# Nanobody replacements at the surface of a Holliday junction resolvase

The binder, a 118-residue nanobody, covered a patch of helix, strand and loop on a Holliday junction resolvase from Nitrososphaerota. Every structure and binding outcome described here was computed rather than measured.

Target sequence: MSYKRGRRLEYEVRDLFASRGWLVVRAAGSKPVDLVCIKGGQAVLVECKYNDRPSHEELEKLSEVSRVSGAKVLLAVRPKYGRLRILDPWTREEYALL

Starting nanobody: QVQLQESGGGLVQAGGSLRLSCAASGTIFIIINMGWYRQAPGKEREFVATILNSGFAKYADSVKGRFTISRDNAKNTVYLQMNSLKPEDTAVYYCAVDLEGPSLDLYWGQGTQVTVSS

This is the structural model for those sequences.
């Protein structure tokens, strides 16, 4: 059940970034994250969560991805009954794509 | 159920230093990250710094190089060493923790006033 919703969320987020001019690659096996988004020499790495939140371990893993890549790491969350939010995984600061 | 006790605020001259502390107590939850946010009069609350159990730390651009966040995991206590303080650092500083569980909301302290005079 959540696998279908999670896959659908990834496509939704891919389409959102693509609509704003990003090239989007879905990573095989969701490693290191679900989506790699590239525009103008910049990379943004996006982890998607449907009706869930990252565990303590997942947030620590994302911190290593951030350190190694030097790229911005974002969390895309969609609750069961609510809107898609794009967040900084650690500060919870919300981003709007322009 | 988490209780946050902040301390270390006060009045300081520009160029001075303060050290804030915040102890988390009253629960047996996994604390994911601990951090500091601040709110100046008439402004939105803004991120200052956060730190994971591993020591991975993130800072707002406005405080990088001047502020240092640290954490004592055995005491569930987070610290903010604030050096080279400027009048624009004047704000109420809030301790915040992220707890493992279903909610993405942060848990907030009562805040401590920091006032930097020129």

Numbering is sequential along each chain, without an antibody scheme. All replacements were in the binder. Each step was made on, and compared with, the parent, meaning the best design up to that point.

## Step 1: p.Ile32Tyr and p.Pro102Asp

Against the parent, p.Ile32Tyr with p.Pro102Asp was predicted to leave a much poorer binder. Ile32 in CDR1 had rested against target His56 and Leu59, while Pro102 in CDR3 only grazed target Arg53. The variant could not be placed reliably. Tyrosine may have been too bulky, but neither replacement was tested alone.

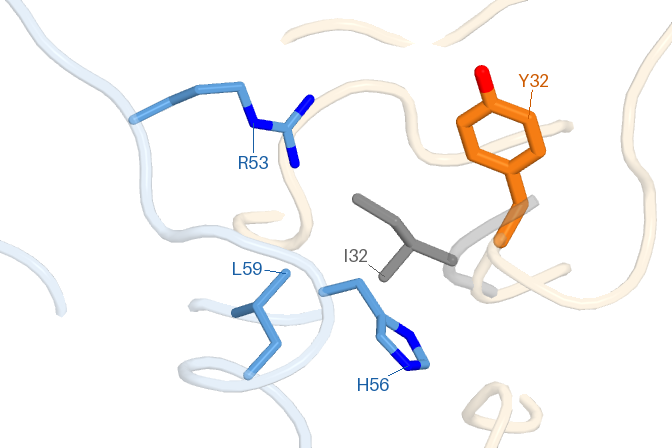
The p.Ile32Tyr variant is laid onto the parent's pose near target Arg53, His56 and Leu59, with the old side chain gray, the new one orange and target residues blue. Throughout, dashed lines are the polar contacts of just the one model drawn; some don't hold up in repeat predictions, and the text doesn't count them.

## Step 2: p.Phe56His

Following p.Phe56His, the target was predicted to be bound far worse than by the parent. Phe56 in CDR2 had lain against target Ser63, Arg67 and Trp90. Histidine gave no dependable arrangement, perhaps because its smaller, polar ring covered this surface poorly.

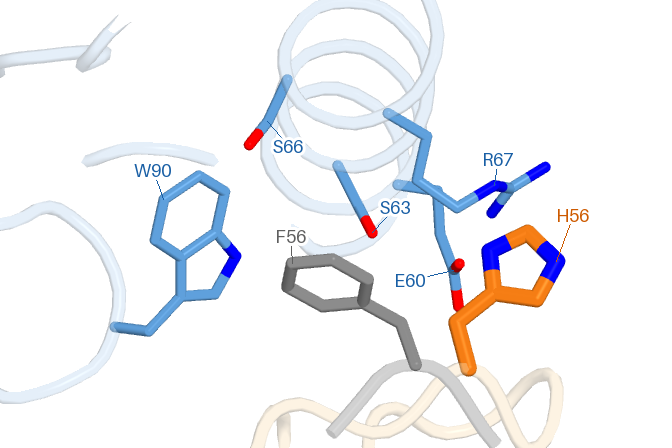
Replacement p.Phe56His is shown with target Ser63, Arg67 and Trp90.

## Step 3: p.Leu99Phe and p.Pro102Leu

With p.Leu99Phe and p.Pro102Leu, predicted binding deteriorated sharply relative to the parent. In CDR3, the Leu99 backbone had hydrogen-bonded to target Arg53, which Pro102 merely brushed. The variant's placement was uncertain, and these contacts did not explain the loss.

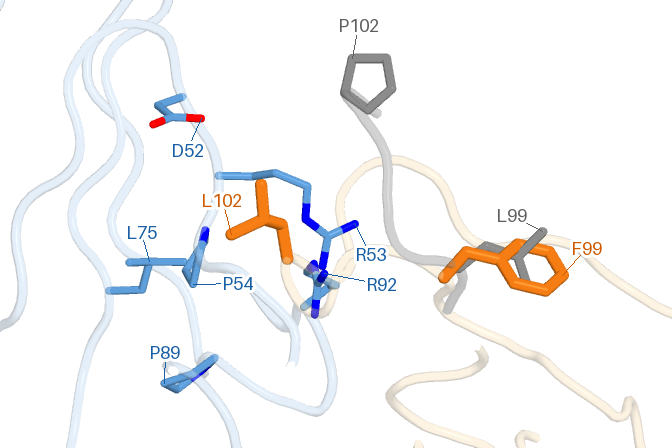
Replacements p.Leu99Phe and p.Pro102Leu are laid onto the parent's pose near target Arg53, Pro54 and Arg92.

## Step 4: p.Phe56Val

Once p.Phe56Val was made, the binder was expected to grip far more loosely than the parent. No credible complex emerged. Valine is hydrophobic but probably too short to span target Ser63, Arg67 and Trp90 as the phenyl ring had.

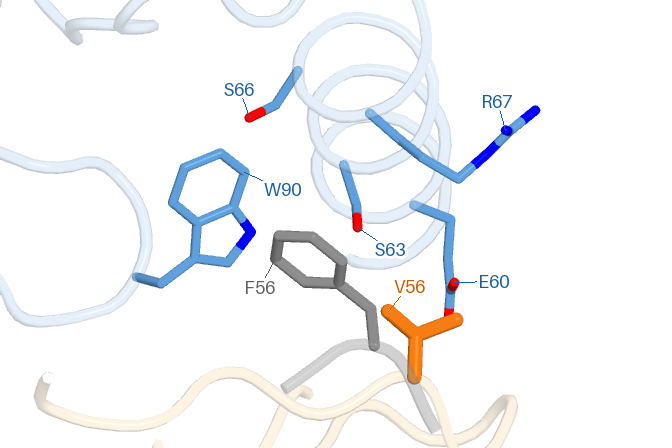
Replacement p.Phe56Val appears beside target Ser63, Arg67 and Trp90.

## Step 5: p.Ser103Asp and p.Leu104Glu

Together, p.Ser103Asp and p.Leu104Glu were predicted to make a much poorer binder than the parent. In CDR3, the backbones of Ser103 and Leu104 had bonded to target Arg53 and Arg92, respectively, and the leucine touched both arginines and target Val77. The acidic variant found no settled position despite the nearby positive charges, possibly because it gave up nonpolar packing.

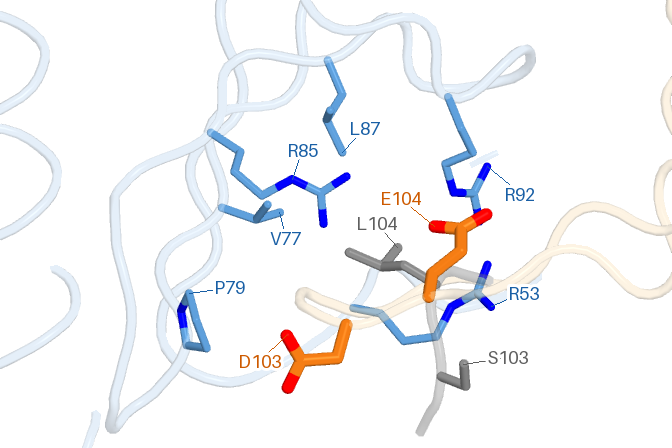
Replacements p.Ser103Asp and p.Leu104Glu are overlaid on the parent's pose near target Arg53, Val77 and Arg92.

## Step 6: p.Leu52Asp

After p.Leu52Asp, the target was expected to be bound far worse than by the parent. Leu52 in CDR2 had nestled against target Glu60 and Trp90. Aspartate yielded no reliable complex, plausibly because it traded hydrophobic contact for a negative charge near the glutamate.

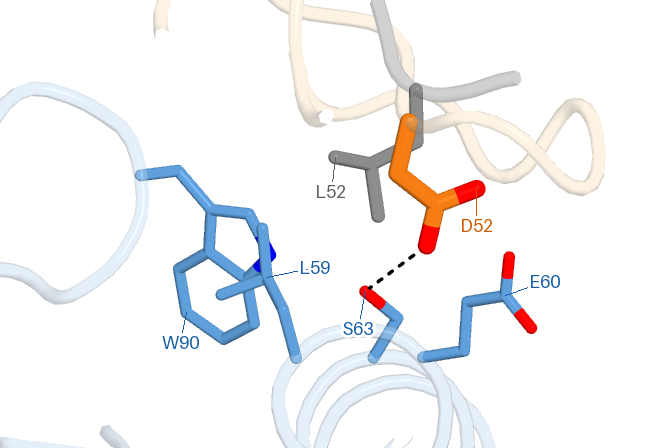
Replacement p.Leu52Asp is shown with target Glu60 and Trp90.

## Step 7: p.Leu52Phe

Relative to the parent, modelled binding fell steeply with p.Leu52Phe, and the binder's position became uncertain. Phenylalanine preserved hydrophobicity, so the space beside target Glu60 and Trp90 apparently also required leucine's size or shape.

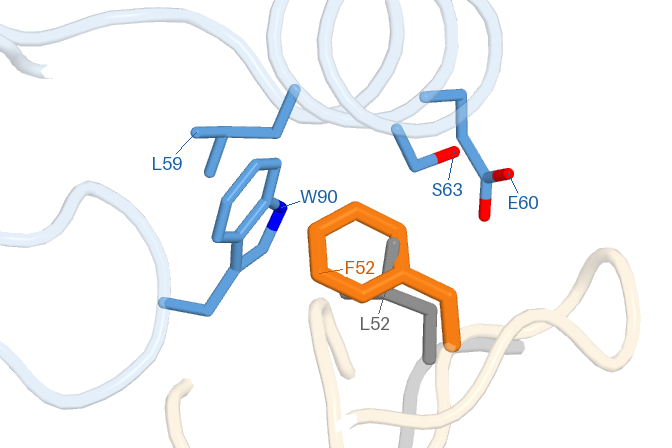
Replacement p.Leu52Phe appears among target Leu59, Glu60 and Trp90.

## Step 8: p.Leu104Trp

Once p.Leu104Trp was made, the binder was predicted to grip more tightly than the parent. Tryptophan kept leucine's contacts with target Arg53, Val77 and Arg92, including the backbone hydrogen bond, and added target Pro54, Leu75 and Leu87. Its broad ring probably filled a hydrophobic patch that leucine had only partly covered. This variant became the parent.

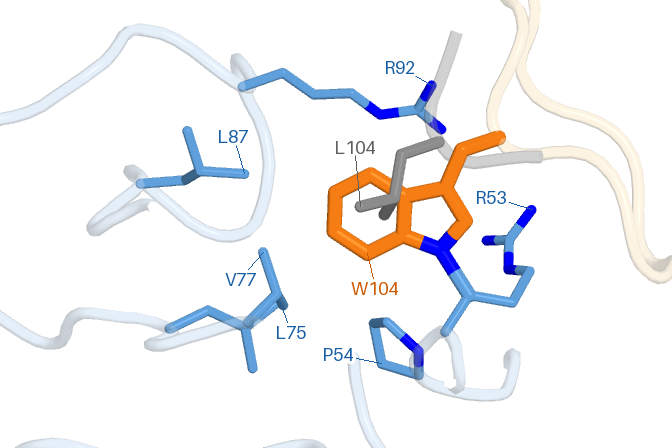
Replacement p.Leu104Trp is shown with target Arg53, Pro54, Leu75, Val77, Leu87 and Arg92.

## Step 9: p.Leu52Ser

Against the parent, p.Leu52Ser was predicted to leave a far weaker binder. It could not be positioned with confidence. Small, polar serine presumably could not reproduce leucine's fit against target Glu60 and Trp90.

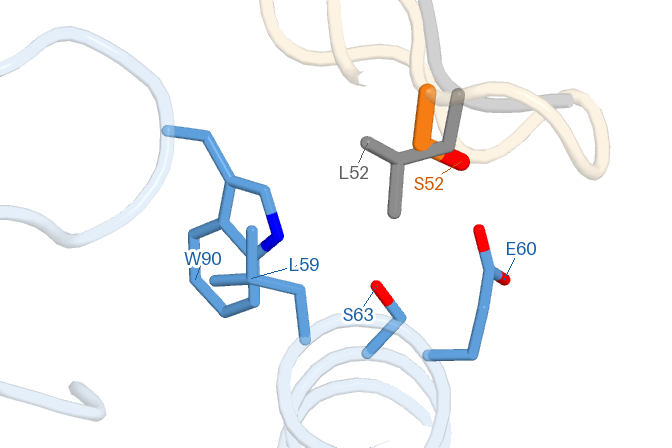
Replacement p.Leu52Ser appears beside target Glu60 and Trp90.

## Step 10: p.Asn53Gly

Following p.Asn53Gly, the target was predicted to be bound about as well as by the parent. Binder Asn53 in CDR2 had skimmed target His56 and Glu60, and glycine skimmed only Glu60, suggesting that the side chain contributed little. Elsewhere, binder Phe56 gained contact with target Ser66, while binder Leu106 lost target Arg92. The parent was retained.

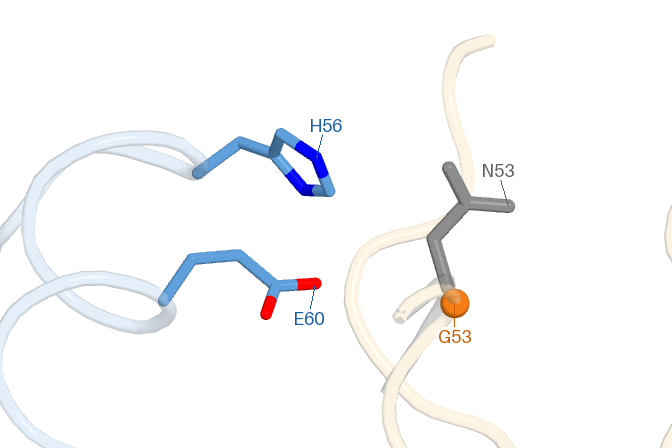
Replacement p.Asn53Gly is shown with target His56 and Glu60.

## Step 11: p.Leu52Ser and p.Glu100Pro

With p.Leu52Ser and p.Glu100Pro, predicted binding deteriorated relative to the parent. Ser52 lost target Trp90 and scarcely reached target Glu60. In CDR3, Glu100 had hydrogen-bonded to the backbone of target His56, whereas proline made no lasting contact. Binder Ile30 regained a lapsed contact with that histidine. The decline was milder than with p.Leu52Ser alone, for reasons the contacts left unclear.

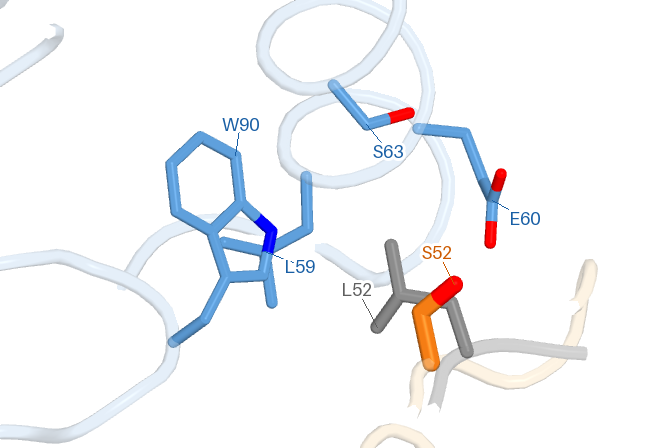
Replacement p.Leu52Ser, from the paired variant, appears with target Glu60 and Trp90.

## Step 12: p.Gly101Thr and p.Pro102Lys

Once p.Gly101Thr and p.Pro102Lys were made, the binder was expected to grip far more tightly than the parent. Both CDR3 positions only grazed target Arg53, before and after. Binder Ile30 again met target His56, but that hardly explained so large a gain. Replacing glycine and proline may have altered the loop's preferred shape, though neither could be credited separately. Both replacements were carried forward.

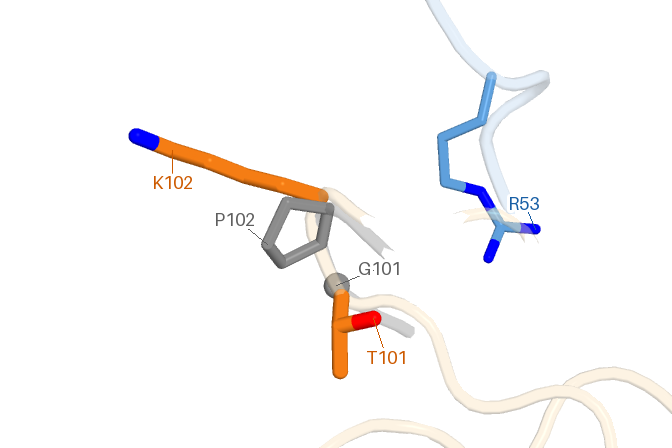
Replacements p.Gly101Thr and p.Pro102Lys are shown with target Arg53.

## Step 13: p.Asn33Lys

Against the parent, p.Asn33Lys was predicted to leave a much poorer binder. Lysine kept this CDR1 position's hydrogen bond to the backbone of target Trp90 but brought a positive charge close to target Arg92. Repulsion may have disturbed the wider interface, since binder Ile32, Phe47 and Glu100 lost contact with target Leu59, Glu93 and Ser55, respectively.

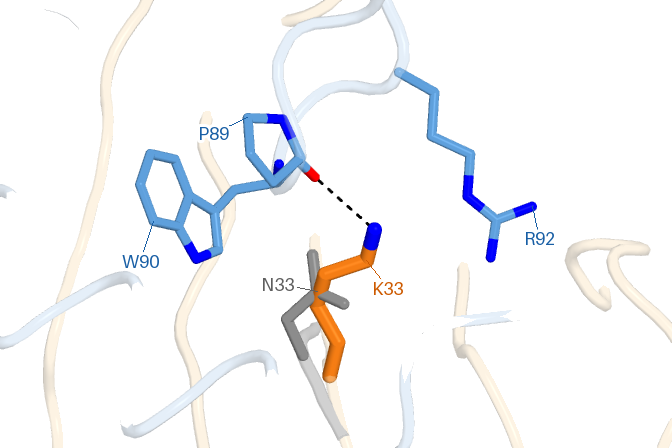
Replacement p.Asn33Lys appears beside target Trp90 and Arg92.

## Step 14: p.Lys58His and p.Glu100Ser

Following p.Lys58His and p.Glu100Ser, the target was predicted to be bound far worse than by the parent. In CDR2, His58 still touched target Trp90 but lacked lysine's salt bridge to target Asp88. Ser100 gave up glutamate's contacts with target Ser55 and His56. Binder Asn33 also lost its bond to target Trp90, and binder Phe47 its contact with target Glu93. Either shortened side chain could have been responsible.

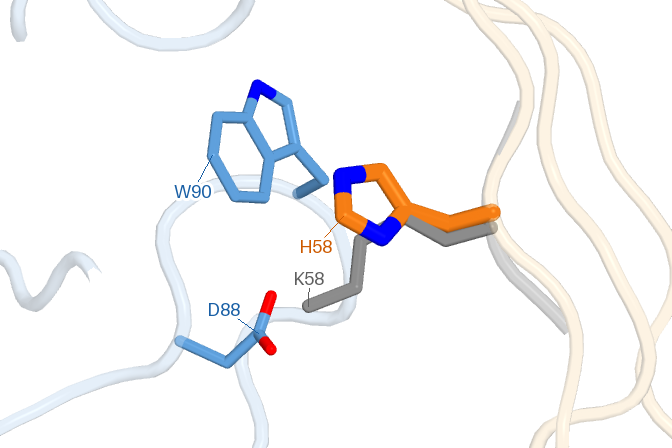
Replacement p.Lys58His is shown with target Asp88 and Trp90.

## Step 15: p.Ser54Glu and p.Asp98Thr

Relative to the parent, computed binding dropped heavily with p.Ser54Glu and p.Asp98Thr. Ser54 in CDR2 had hydrogen-bonded to target Glu60, and Asp98 in CDR3 had formed salt bridges with target Arg53 and Arg92. No trustworthy complex resulted. Placing two glutamates together and removing the arginines' partner were both plausible causes.

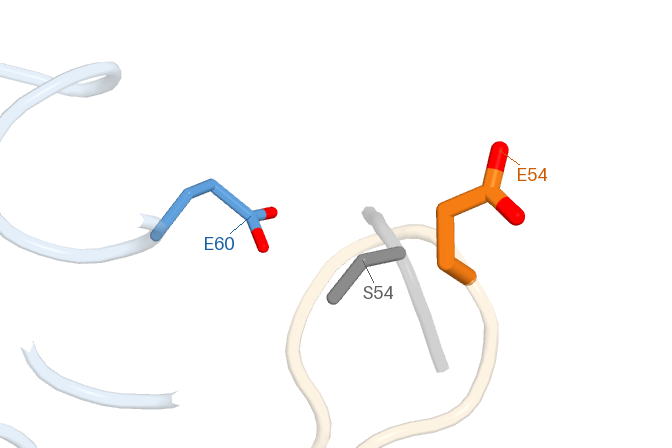
Replacement p.Ser54Glu is laid onto the parent's pose beside target Glu60.

## Step 16: p.Trp104Ala

Once p.Trp104Ala was made, the binder was expected to grip far more loosely than the parent. Its placement became unreliable. A methyl group presumably left bare the patch around target Pro54, Leu75, Val77 and Leu87 that tryptophan had covered.

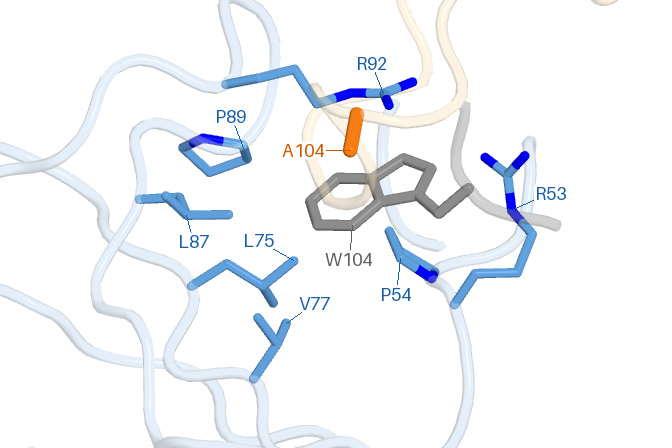
Replacement p.Trp104Ala is overlaid on the parent's pose near target Pro54, Leu75, Val77 and Leu87.

## Step 17: p.Leu52Asn and p.Leu99Phe

Compared with the parent, p.Leu52Asn with p.Leu99Phe was predicted to give a much poorer binder. Neither Leu52's contacts with target Glu60 and Trp90 nor Leu99's backbone bond to target Arg53 could be followed into a convincing complex. The result matched earlier losses at position 52, although p.Leu99Phe may have contributed.

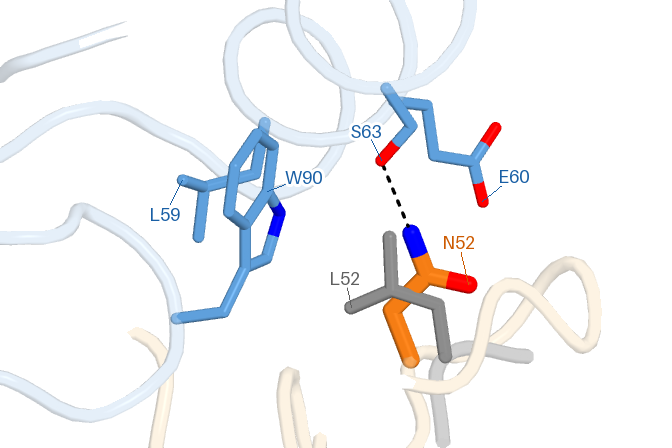
Replacement p.Leu52Asn appears with target Glu60 and Trp90.

## Step 18: p.Phe56Leu and p.Asp98Ile

After p.Phe56Leu and p.Asp98Ile, the target was predicted to be bound far worse than by the parent. The pair removed the ring lying on target Ser63, Ser66 and Trp90 and the charge pairing with target Arg53 and Arg92. The binder had no well-defined position, and either loss might have sufficed.

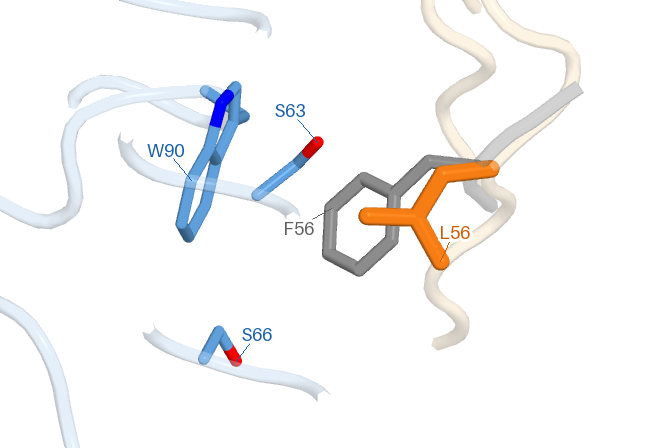
Replacement p.Phe56Leu is laid onto the parent's pose near target Ser63, Ser66 and Trp90.

## Step 19: p.Ile30Arg and p.Asn53Ala

With p.Ile30Arg and p.Asn53Ala, predicted binding improved relative to the parent. Arg30 in CDR1 kept isoleucine's packing on target His56, added a hydrogen bond to it and formed a salt bridge with target Glu57. Ala53 kept the backbone bond to target Glu60 that asparagine made in this parent. Binder Glu100 lost target Ser55 and approached the like-charged target Glu57. The new polar contacts offered a likely explanation, but arginine was not tested alone. Both replacements were kept.

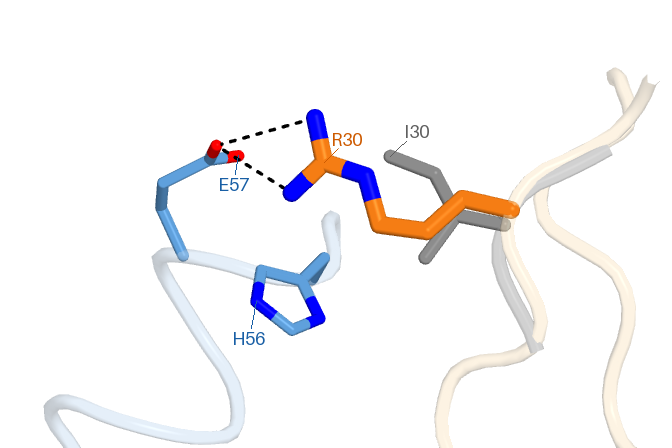
Replacement p.Ile30Arg is shown with target His56 and Glu57.

## The final design

The best design carried p.Ile30Arg, p.Asn53Ala, p.Gly101Thr, p.Pro102Lys and p.Leu104Trp. It was predicted to bind far better than the starting nanobody, with a confidently modelled interface.

Final nanobody: QVQLQESGGGLVQAGGSLRLSCAASGTIFRIINMGWYRQAPGKEREFVATILASGFAKYADSVKGRFTISRDNAKNTVYLQMNSLKPEDTAVYYCAVDLETKSWDLYWGQGTQVTVSS

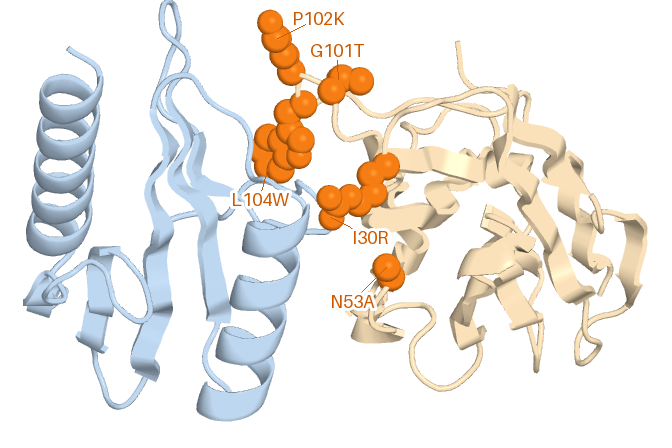
The final complex shows the target in pale blue, the binder in pale orange and side chains differing from the start as orange spheres.

## What the predictions favored

The predictions favored closely fitting hydrophobic side chains at three binder positions: tryptophan at 104, over target Pro54, Leu75 and Leu87, and leucine at 52 and phenylalanine at 56, both against target Trp90.

Around these, the preferred designs paired binder Asp98 with target Arg53 and Arg92, Lys58 with target Asp88, and Arg30 with target Glu57. Binder Ser54 and Glu100 hydrogen-bonded to target Glu60 and His56. Support for these residues came from paired replacements, as did that for Thr101 and Lys102, which made little direct contact. Binder position 53 tolerated small side chains.

The predictions argued against smaller side chains at binder positions 56 and 104, polar or bulkier ones at 52, and a positive charge at 33, where neutral asparagine bonded to the backbone of target Trp90 without bringing like charge near target Arg92.